# Antibody Fv variants against a Roseiflexus response regulator receiver protein

Target, the response regulator receiver protein from Roseiflexus: MTPHILIVEDSRTQALRFQLELQRCGARVDIARDGIQGWECARALRPTAIVLDIDLPGIDGYTLCQRLKQEPATSAVPIIMLTHREDARSAQTGLEAGADDYIPKDEFAEQNLIESLRALGVLTQT

Starting Fv, with heavy (HC) and light (LC) chains each numbered sequentially: VH: QVQLQQSGAELVRPGTSVKISCKASGYNIKEAFMGWVKQRPGHGLEWIGDIFPGNDQTNYNEKFKGKATLTADTSSSTAYMQLSSLTSEDSAVYFCATELDRNTYWGQGTTLTVSS VL: DIQMTQSSSSFSVSLGDRTTITCKASEDISKHLAWFQQKPGNAPRLLISGYNTLVTGVPSRFSGSGSGKDYTLSITSLQTEDVATYYCQQYSSFPWTFGGGTKLEIK

Modelled complex:
Amino acid sequence: MTPHILIVEDSRTQALRFQLELQRCGARVDIARDGIQGWECARALRPTAIVLDIDLPGIDGYTLCQRLKQEPATSAVPIIMLTHREDARSAQTGLEAGADDYIPKDEFAEQNLIESLRALGVLTQT
Amino acid sequence: QVQLQQSGAELVRPGTSVKISCKASGYNIKEAFMGWVKQRPGHGLEWIGDIFPGNDQTNYNEKFKGKATLTADTSSSTAYMQLSSLTSEDSAVYFCATELDRNTYWGQGTTLTVSS
Amino acid sequence: DIQMTQSSSSFSVSLGDRTTITCKASEDISKHLAWFQQKPGNAPRLLISGYNTLVTGVPSRFSGSGSGKDYTLSITSLQTEDVATYYCQQYSSFPWTFGGGTKLEIK
């Protein structure tokens, strides 16, 4: 089954970098550029997983994660949060909002995302 | 320390072409869009377009299609903008800029003067 | 194209005062707005993205607000280094477009 990943990210550069890496792993990818669009897309598309930036215009990533985990239609969808490299408080807040994993945005972020999605069973093991 | 170093000022004749370079250091040019912005005195800022050097994906402001051509050479970490069929309306300062980790980094600007 | 209007082209403010710069879009841009600072002879510098998110290293006296079509940059306790031209920019849809700029001067 082809995994379907929704990326919620305001930065076109960041979204494209993640999209290209996930597509190389065989995923179908859709991009939402703010928290409101992310909410609407997650419910309409029912993706296999959601990759969610913390800093979003509109509804912030923590609030969006919490709402998605409380909504019956999306509560079972794995959510991986992307955050600033050195923000340990953001990691704790993300886990408290119900995120399934937390990836700092560093030079390893794309590889760590792929590894997290494999560990969650979204992408196939190689 | 991301840095963008642009080629120097140009004085050119109408009807000719010019190629402005933007050399990147401190990051991998394949990993971000490189944008180009025109600024004329008293006219503010205009987005020309951008390129993703990792796959050569380009986006152009329709106003600049046919005027500007964006390319990149990843082996030299350099993005280029060629401006063709130059007129006095093309006299401006041109900036390259990239967005990384929710910040932008800009070249120093290249002044283009199209003489009559 | 989405038109971005900054109604004031320039104005003067006293050191230490609060000032605001407004920016209006021709259509709803869903908070996809950035603010740039540009000093004479220099490239623009990003201050705020996502309408209210301060870029790392930008002083906390800068803040952004707004929704829909109407956005505001606020500067509290104005400093001499804040003398610059300020541009808003929308990134909701291509082409990205900038406001005309607002030049801030110290009295």

All structures and effects described here were predicted computationally, and none was measured.

## LC Y51→R + LC F94→Y

This variant was predicted to weaken binding sharply, so the starting design remained the baseline. LC Y51 had made no consistent contact, while LC F94 had rested against target R12. No reliable complex emerged, leaving the cause unclear.

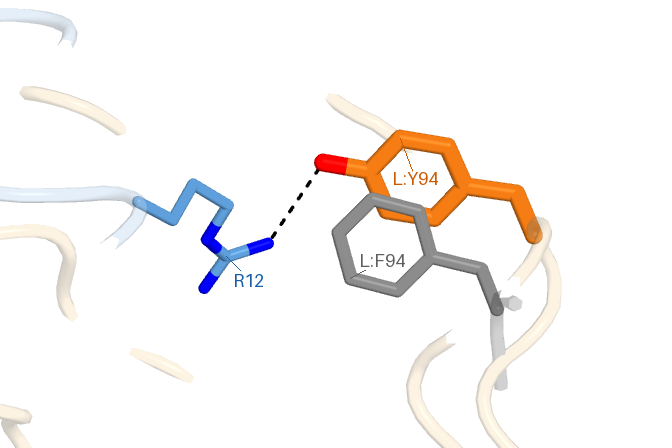
LC F94→Y beside target R12, with the old side chain in gray, the new one in orange and target residues in blue. Each close-up shows one of several predicted models, with close polar atoms joined by dashes; the text counts only contacts that most of the models share.

## HC D101→G + LC H32→R

The predicted effect was strongly negative. HC D101 had only grazed target Q14, but LC H32 had hydrogen-bonded to target D34 and the R33 backbone. A longer arginine may not reproduce that geometry, and glycine may loosen CDR-H3, but the variant's placement was too uncertain to tell.

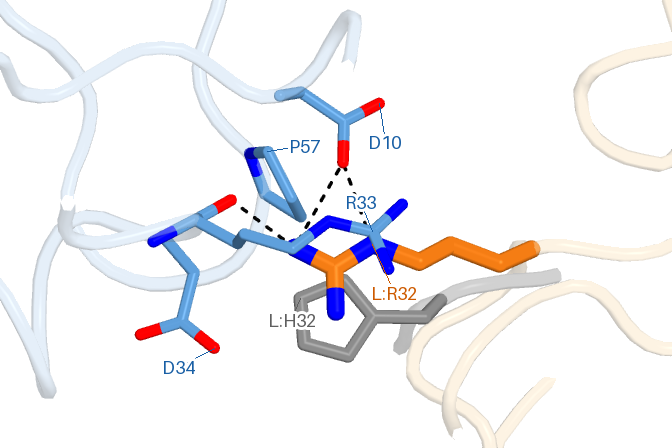
LC H32→R with target D10, R33, D34 and P57.

## HC E31→L + HC R102→K

The pair outperformed in silico and became the baseline. HC L31 lay against target R17, as the glutamate had. HC K102 kept the arginine's salt bridges to target E9, D10 and D53 and its hydrogen bond to the D55 backbone, still near the like-charged target K105. Lysine's compact tip may suit this acidic cluster, or leucine the hydrocarbon stem of R17, but the unchanged contacts did not explain the gain.

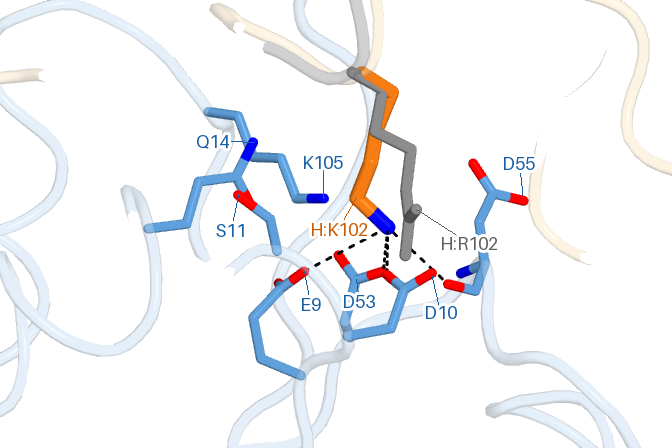
HC R102→K with target E9, D10, S11, Q14, D53, D55 and K105.

## LC Y91→F + LC W96→Y

These mutations gave a predicted loss and were dropped. Lacking a hydroxyl, LC F91 lost the hydrogen bond to target D10, though its backbone still bonded to target R33. LC Y96 stayed against target R12 and added a hydrogen bond to it, which apparently did not compensate.

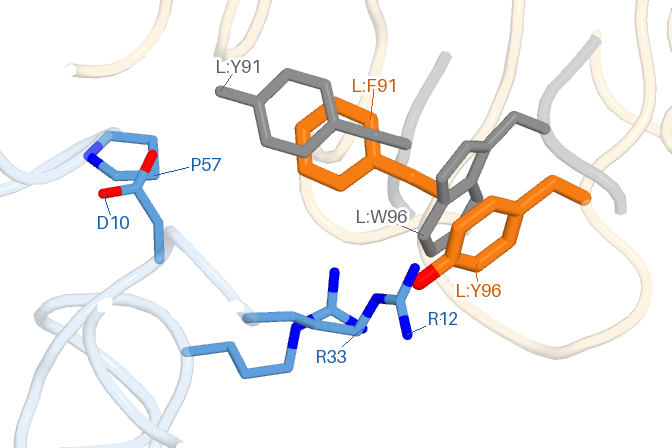
LC Y91→F + LC W96→Y with target D10, R12, R33 and P57.

## HC A32→H + LC K31→T

This variant underperformed badly in silico and yielded no dependable binding mode. HC A32 had brushed target T13, and LC K31 had brushed target P57 and G58. Such faint contacts did not explain the result, though histidine may be too bulky for the alanine's place in CDR-H1.

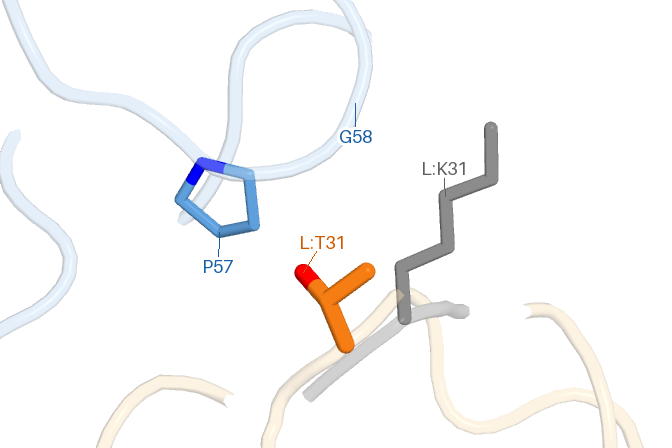
LC K31→T with target P57 and G58.

## HC E99→F + LC S30→G

Binding was predicted to diminish greatly. HC E99 had hydrogen-bonded to target S11, which a phenylalanine side chain cannot do, whereas LC S30 had only skimmed target D34 and P57. The lost polar group was a plausible cause, but the complex could not be modelled with confidence.

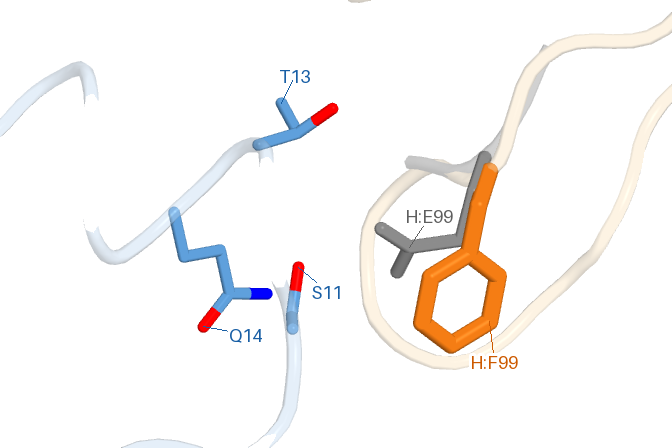
HC E99→F with target S11, T13 and Q14, the variant superposed on the baseline's pose.

## HC D50→V + LC T53→I

The predicted effect was negative, and the Fv docked differently. HC D50 had formed a salt bridge with target R12, while the uncharged valine settled against target L16 instead. LC position 53 traded a glancing contact with target D55 for one with R33. The salt bridge may have helped fix the original orientation.

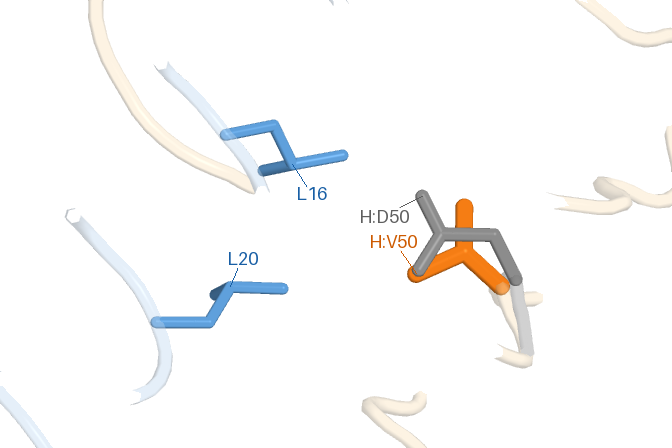
HC D50→V with target L16 and L20, the old binder superposed on the new pose.

## LC G50→W + LC S92→G

A large predicted loss followed, along with a shifted pose. LC G50 had just reached target P57, and the tryptophan spread across target D34, P57 and G58. LC G92 lacked the backbone hydrogen bond that serine had made to target R33.

LC H32 also lost its bond to the R33 backbone and its packing against D34, and LC Y91 its bond to target D10. The bulky ring may have gained surface by pushing these neighbors out of position.

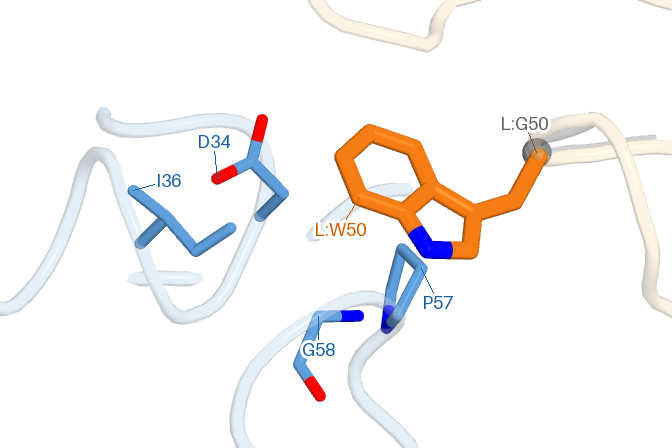
LC G50→W with target D34, I36, P57 and G58, the old binder superposed on the new pose.

## HC A32→S + LC W96→M

This combination was predicted to weaken binding. HC S32 grazed target T13 much as alanine had. LC M96 only skirted target R12, where tryptophan had packed, and LC S92 lost its backbone bond to target R33. A flat aromatic face probably supports arginine's guanidinium better than a flexible methionine does.

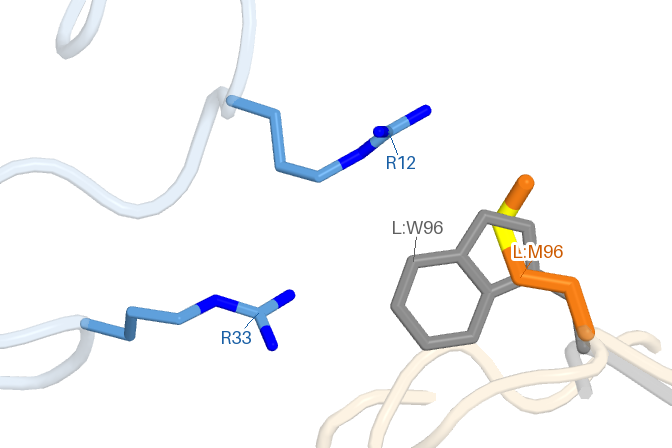
LC W96→M with target R12 and R33.

## HC D50→S + LC S30→Y

The variant underperformed in silico and adopted a different pose. HC S50 gave up the salt bridge to target R12 and found no lasting partner. LC Y30 brushed target Q37 instead of D34 and P57. Both replacements of HC D50 thus coincided with reorientation, suggesting an anchoring role for its charge, although neither was tested alone.

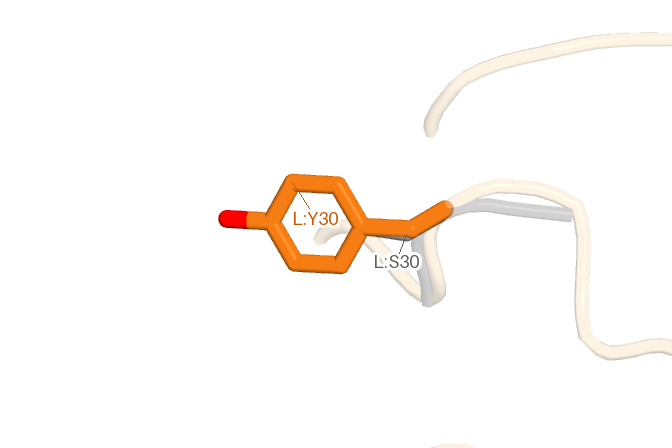
LC S30→Y, the old binder superposed on the new pose, with no target residue near enough to be drawn.

## HC N55→I + HC N103→L

These mutations were predicted to boost binding greatly and were carried into the baseline. HC N55 had hardly reached target L20, but isoleucine packed against it, a natural match for an exposed leucine on a helix. HC position 103 had no stable target contact before or after.

Nearby, HC E99 gained packing against target S11 and a backbone hydrogen bond to T13. Against that, HC D101 approached the like-charged target E9, and LC F94 lost its packing on target R12. The new hydrophobic contact was the most direct explanation, though HC L103 may have helped by reshaping CDR-H3.

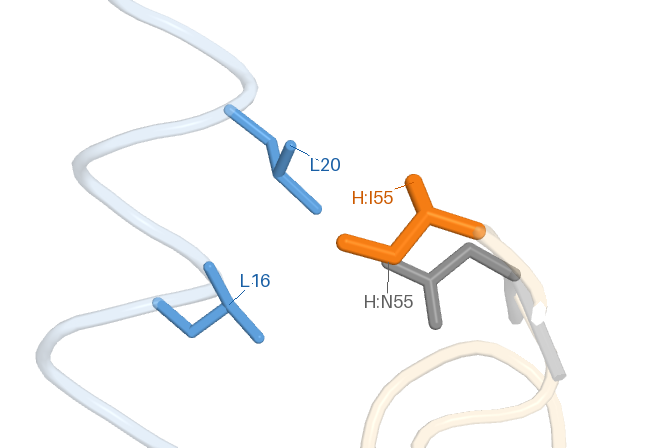
HC N55→I with target L16 and L20.

## HC F52→V + LC K31→Y

The outcome was a predicted loss. HC F52 had covered target L16 and L20, while the smaller valine only grazed R12 and L16. HC L31 lost its packing against target R17, and HC F33 lost its L16 contact and backbone bond to T13.

LC Y31 lay more fully against target P57 and G58 than lysine had, and CDR-H3 gained hydrogen bonds to target S11, H84 and the R12 backbone. These additions seemingly could not offset a looser hold on the helix.

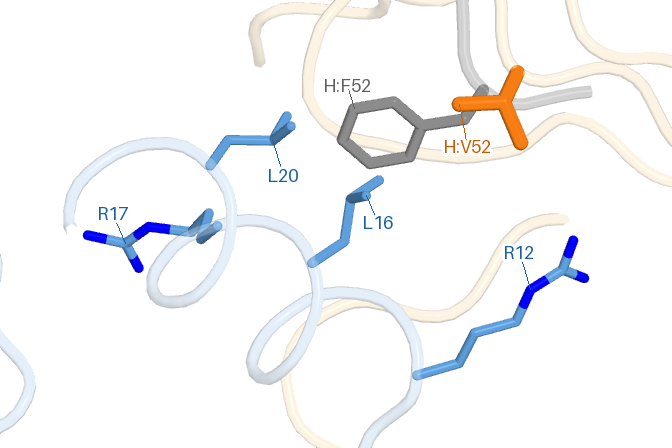
HC F52→V with target R12, L16, R17 and L20.

## HC L31→N + HC K102→Y

This pair was predicted to diminish binding severely. HC N31 still lay against target R17. HC Y102 packed and hydrogen-bonded with target D10 but forfeited lysine's salt bridges to E9 and D53.

The surrounding contacts rearranged: HC E99 left target S11 and formed a salt bridge with R12, while HC D101 lost its Q14 packing. New backbone bonds ran from HC L100 to target Q14 and from HC D101 to S11. Leaving the acidic cluster without a positive partner was the likeliest cause.

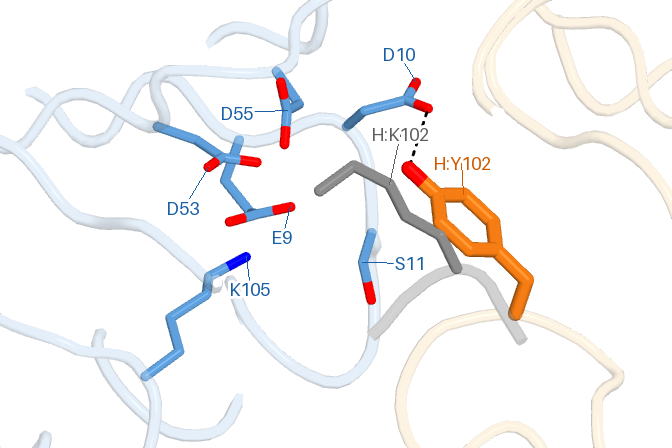
HC K102→Y with target E9, D10, S11, D53, D55 and K105.

## HC I29→F + LC W96→F

The predicted effect was positive, making this the new baseline. HC position 29 made no regular target contact with either residue, and LC F96 packed against target R12 as tryptophan had. LC F94 regained its R12 contact and HC D101 gained a backbone bond to target S11, while LC Y91 lost its backbone bond to R33. The smaller ring may have let both phenylalanines fit around R12, though an indirect contribution from HC F29 remained possible.

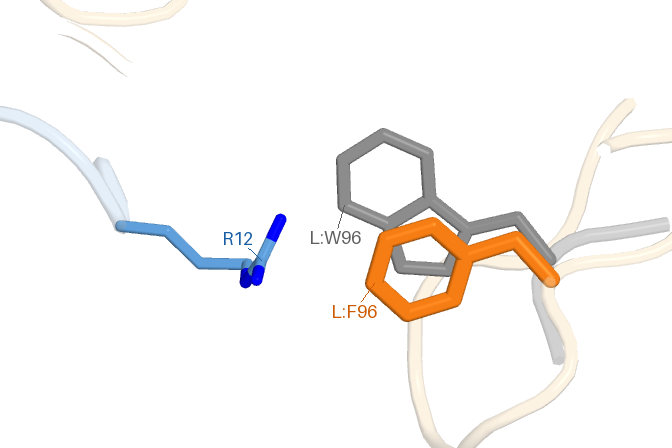
LC W96→F beside target R12.

## HC I55→S + HC D101→N

Binding was predicted to weaken substantially. HC S55 gave up the contact with target L20. HC D101 had by then formed a salt bridge with target K105, hydrogen bonds to H84 and S11, and packing against Q14, despite lying near the acidic E9 and D53. Asparagine made only a hydrogen bond to K105.

HC E99 and K102 also lost packing against target S11, and E99 a bond to the T13 backbone, although LC Y91 and S92 regained backbone bonds to target R33. Either mutation could account for the decline.

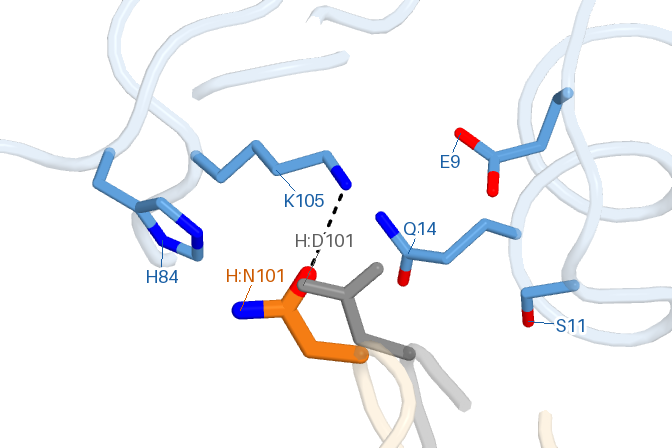
HC D101→N with target E9, S11, Q14, H84 and K105.

## HC E99→P + HC K102→R

This variant showed a large predicted loss and no trustworthy pose. HC E99 had bonded to target S11 and T13 using both side chain and backbone, whereas proline has neither a carboxylate nor a backbone NH and restricts the loop. HC K102 had paired with target E9 and D53. Arginine had done so too in the starting design, making proline the likelier cause.

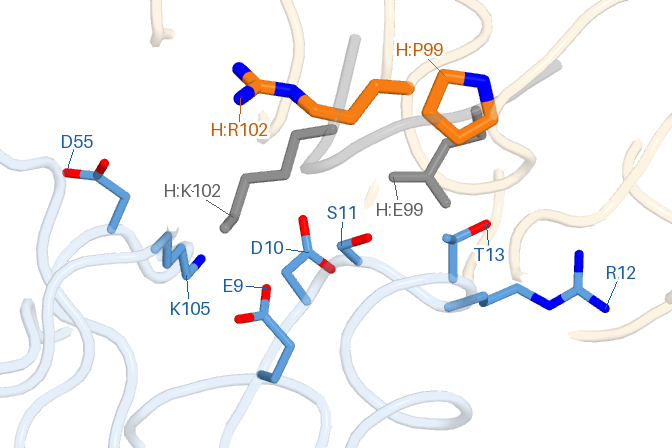
HC K102→R + HC E99→P with target E9, D10, S11, R12, T13, D55 and K105, the variant superposed on the baseline's pose.

## HC L31→F + LC Y51→G

Predicted binding was essentially unchanged, and the baseline was kept. HC F31 retained the packing against target R17, added a backbone bond to it and reached L20. LC G51 lost tyrosine's faint contact with target G58, and HC E99 gained a bond to the target R12 backbone. The extra contacts brought no net predicted benefit.

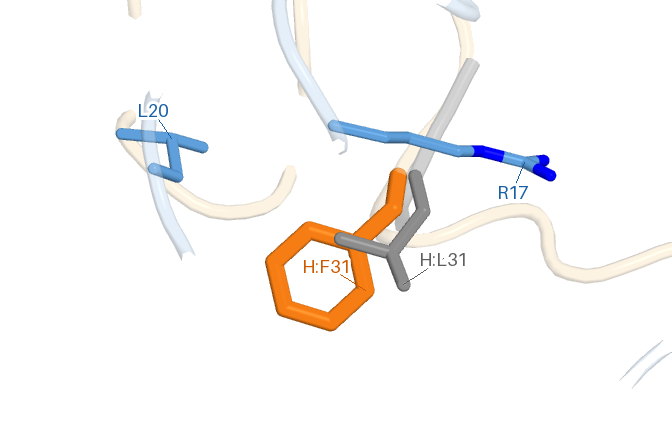
HC L31→F with target R17 and L20.

## Final design

The best design carried HC I29→F + HC E31→L + HC N55→I + HC R102→K + HC N103→L + LC W96→F. It far outperformed the starting Fv in silico, with a confidently modelled interface.

Final sequence: VH: QVQLQQSGAELVRPGTSVKISCKASGYNFKLAFMGWVKQRPGHGLEWIGDIFPGIDQTNYNEKFKGKATLTADTSSSTAYMQLSSLTSEDSAVYFCATELDKLTYWGQGTTLTVSS VL: DIQMTQSSSSFSVSLGDRTTITCKASEDISKHLAWFQQKPGNAPRLLISGYNTLVTGVPSRFSGSGSGKDYTLSITSLQTEDVATYYCQQYSSFPFTFGGGTKLEIK

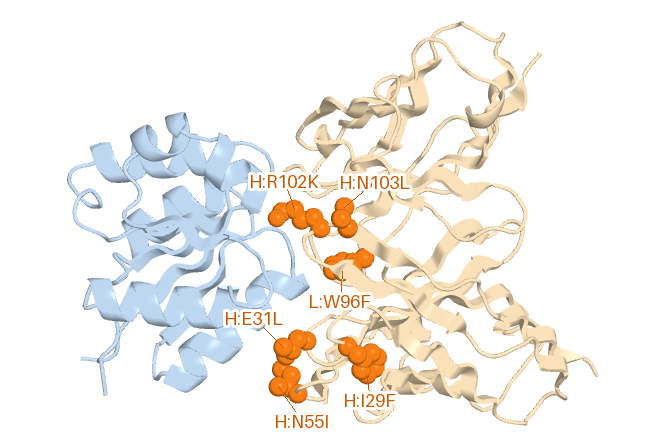
The final complex, with the target in pale blue, the binder in pale orange and side chains that differ from the start as orange spheres.

## What the predictions favored

Because mutations came in pairs, each positional preference was an inference. Along the target helix, the predictions favored hydrophobic cover: HC F33, F52 and I55 over L16 and L20, with leucine or phenylalanine at HC 31 beside R17. Target R12 was best served by an acid at HC 50 and aromatic rings at LC 94 and 96, with phenylalanine at both in the best design.

The polar surface called for complementary charges and hydrogen bonds. The favored arrangement placed a cation at HC 102, lysine in the best design, against target E9 and D53. HC D101 faced target K105 and H84, and HC E99 bonded to S11 and T13. LC Y91 supplied a hydroxyl for target D10, and LC H32 held the R33 and D34 loop.

The predictions argued against removing these charges or hydrogen-bonding groups, shrinking HC 52 or 55, and adding bulk at LC 50 or HC 32. New contacts generally did not pay when they came at the expense of established ones.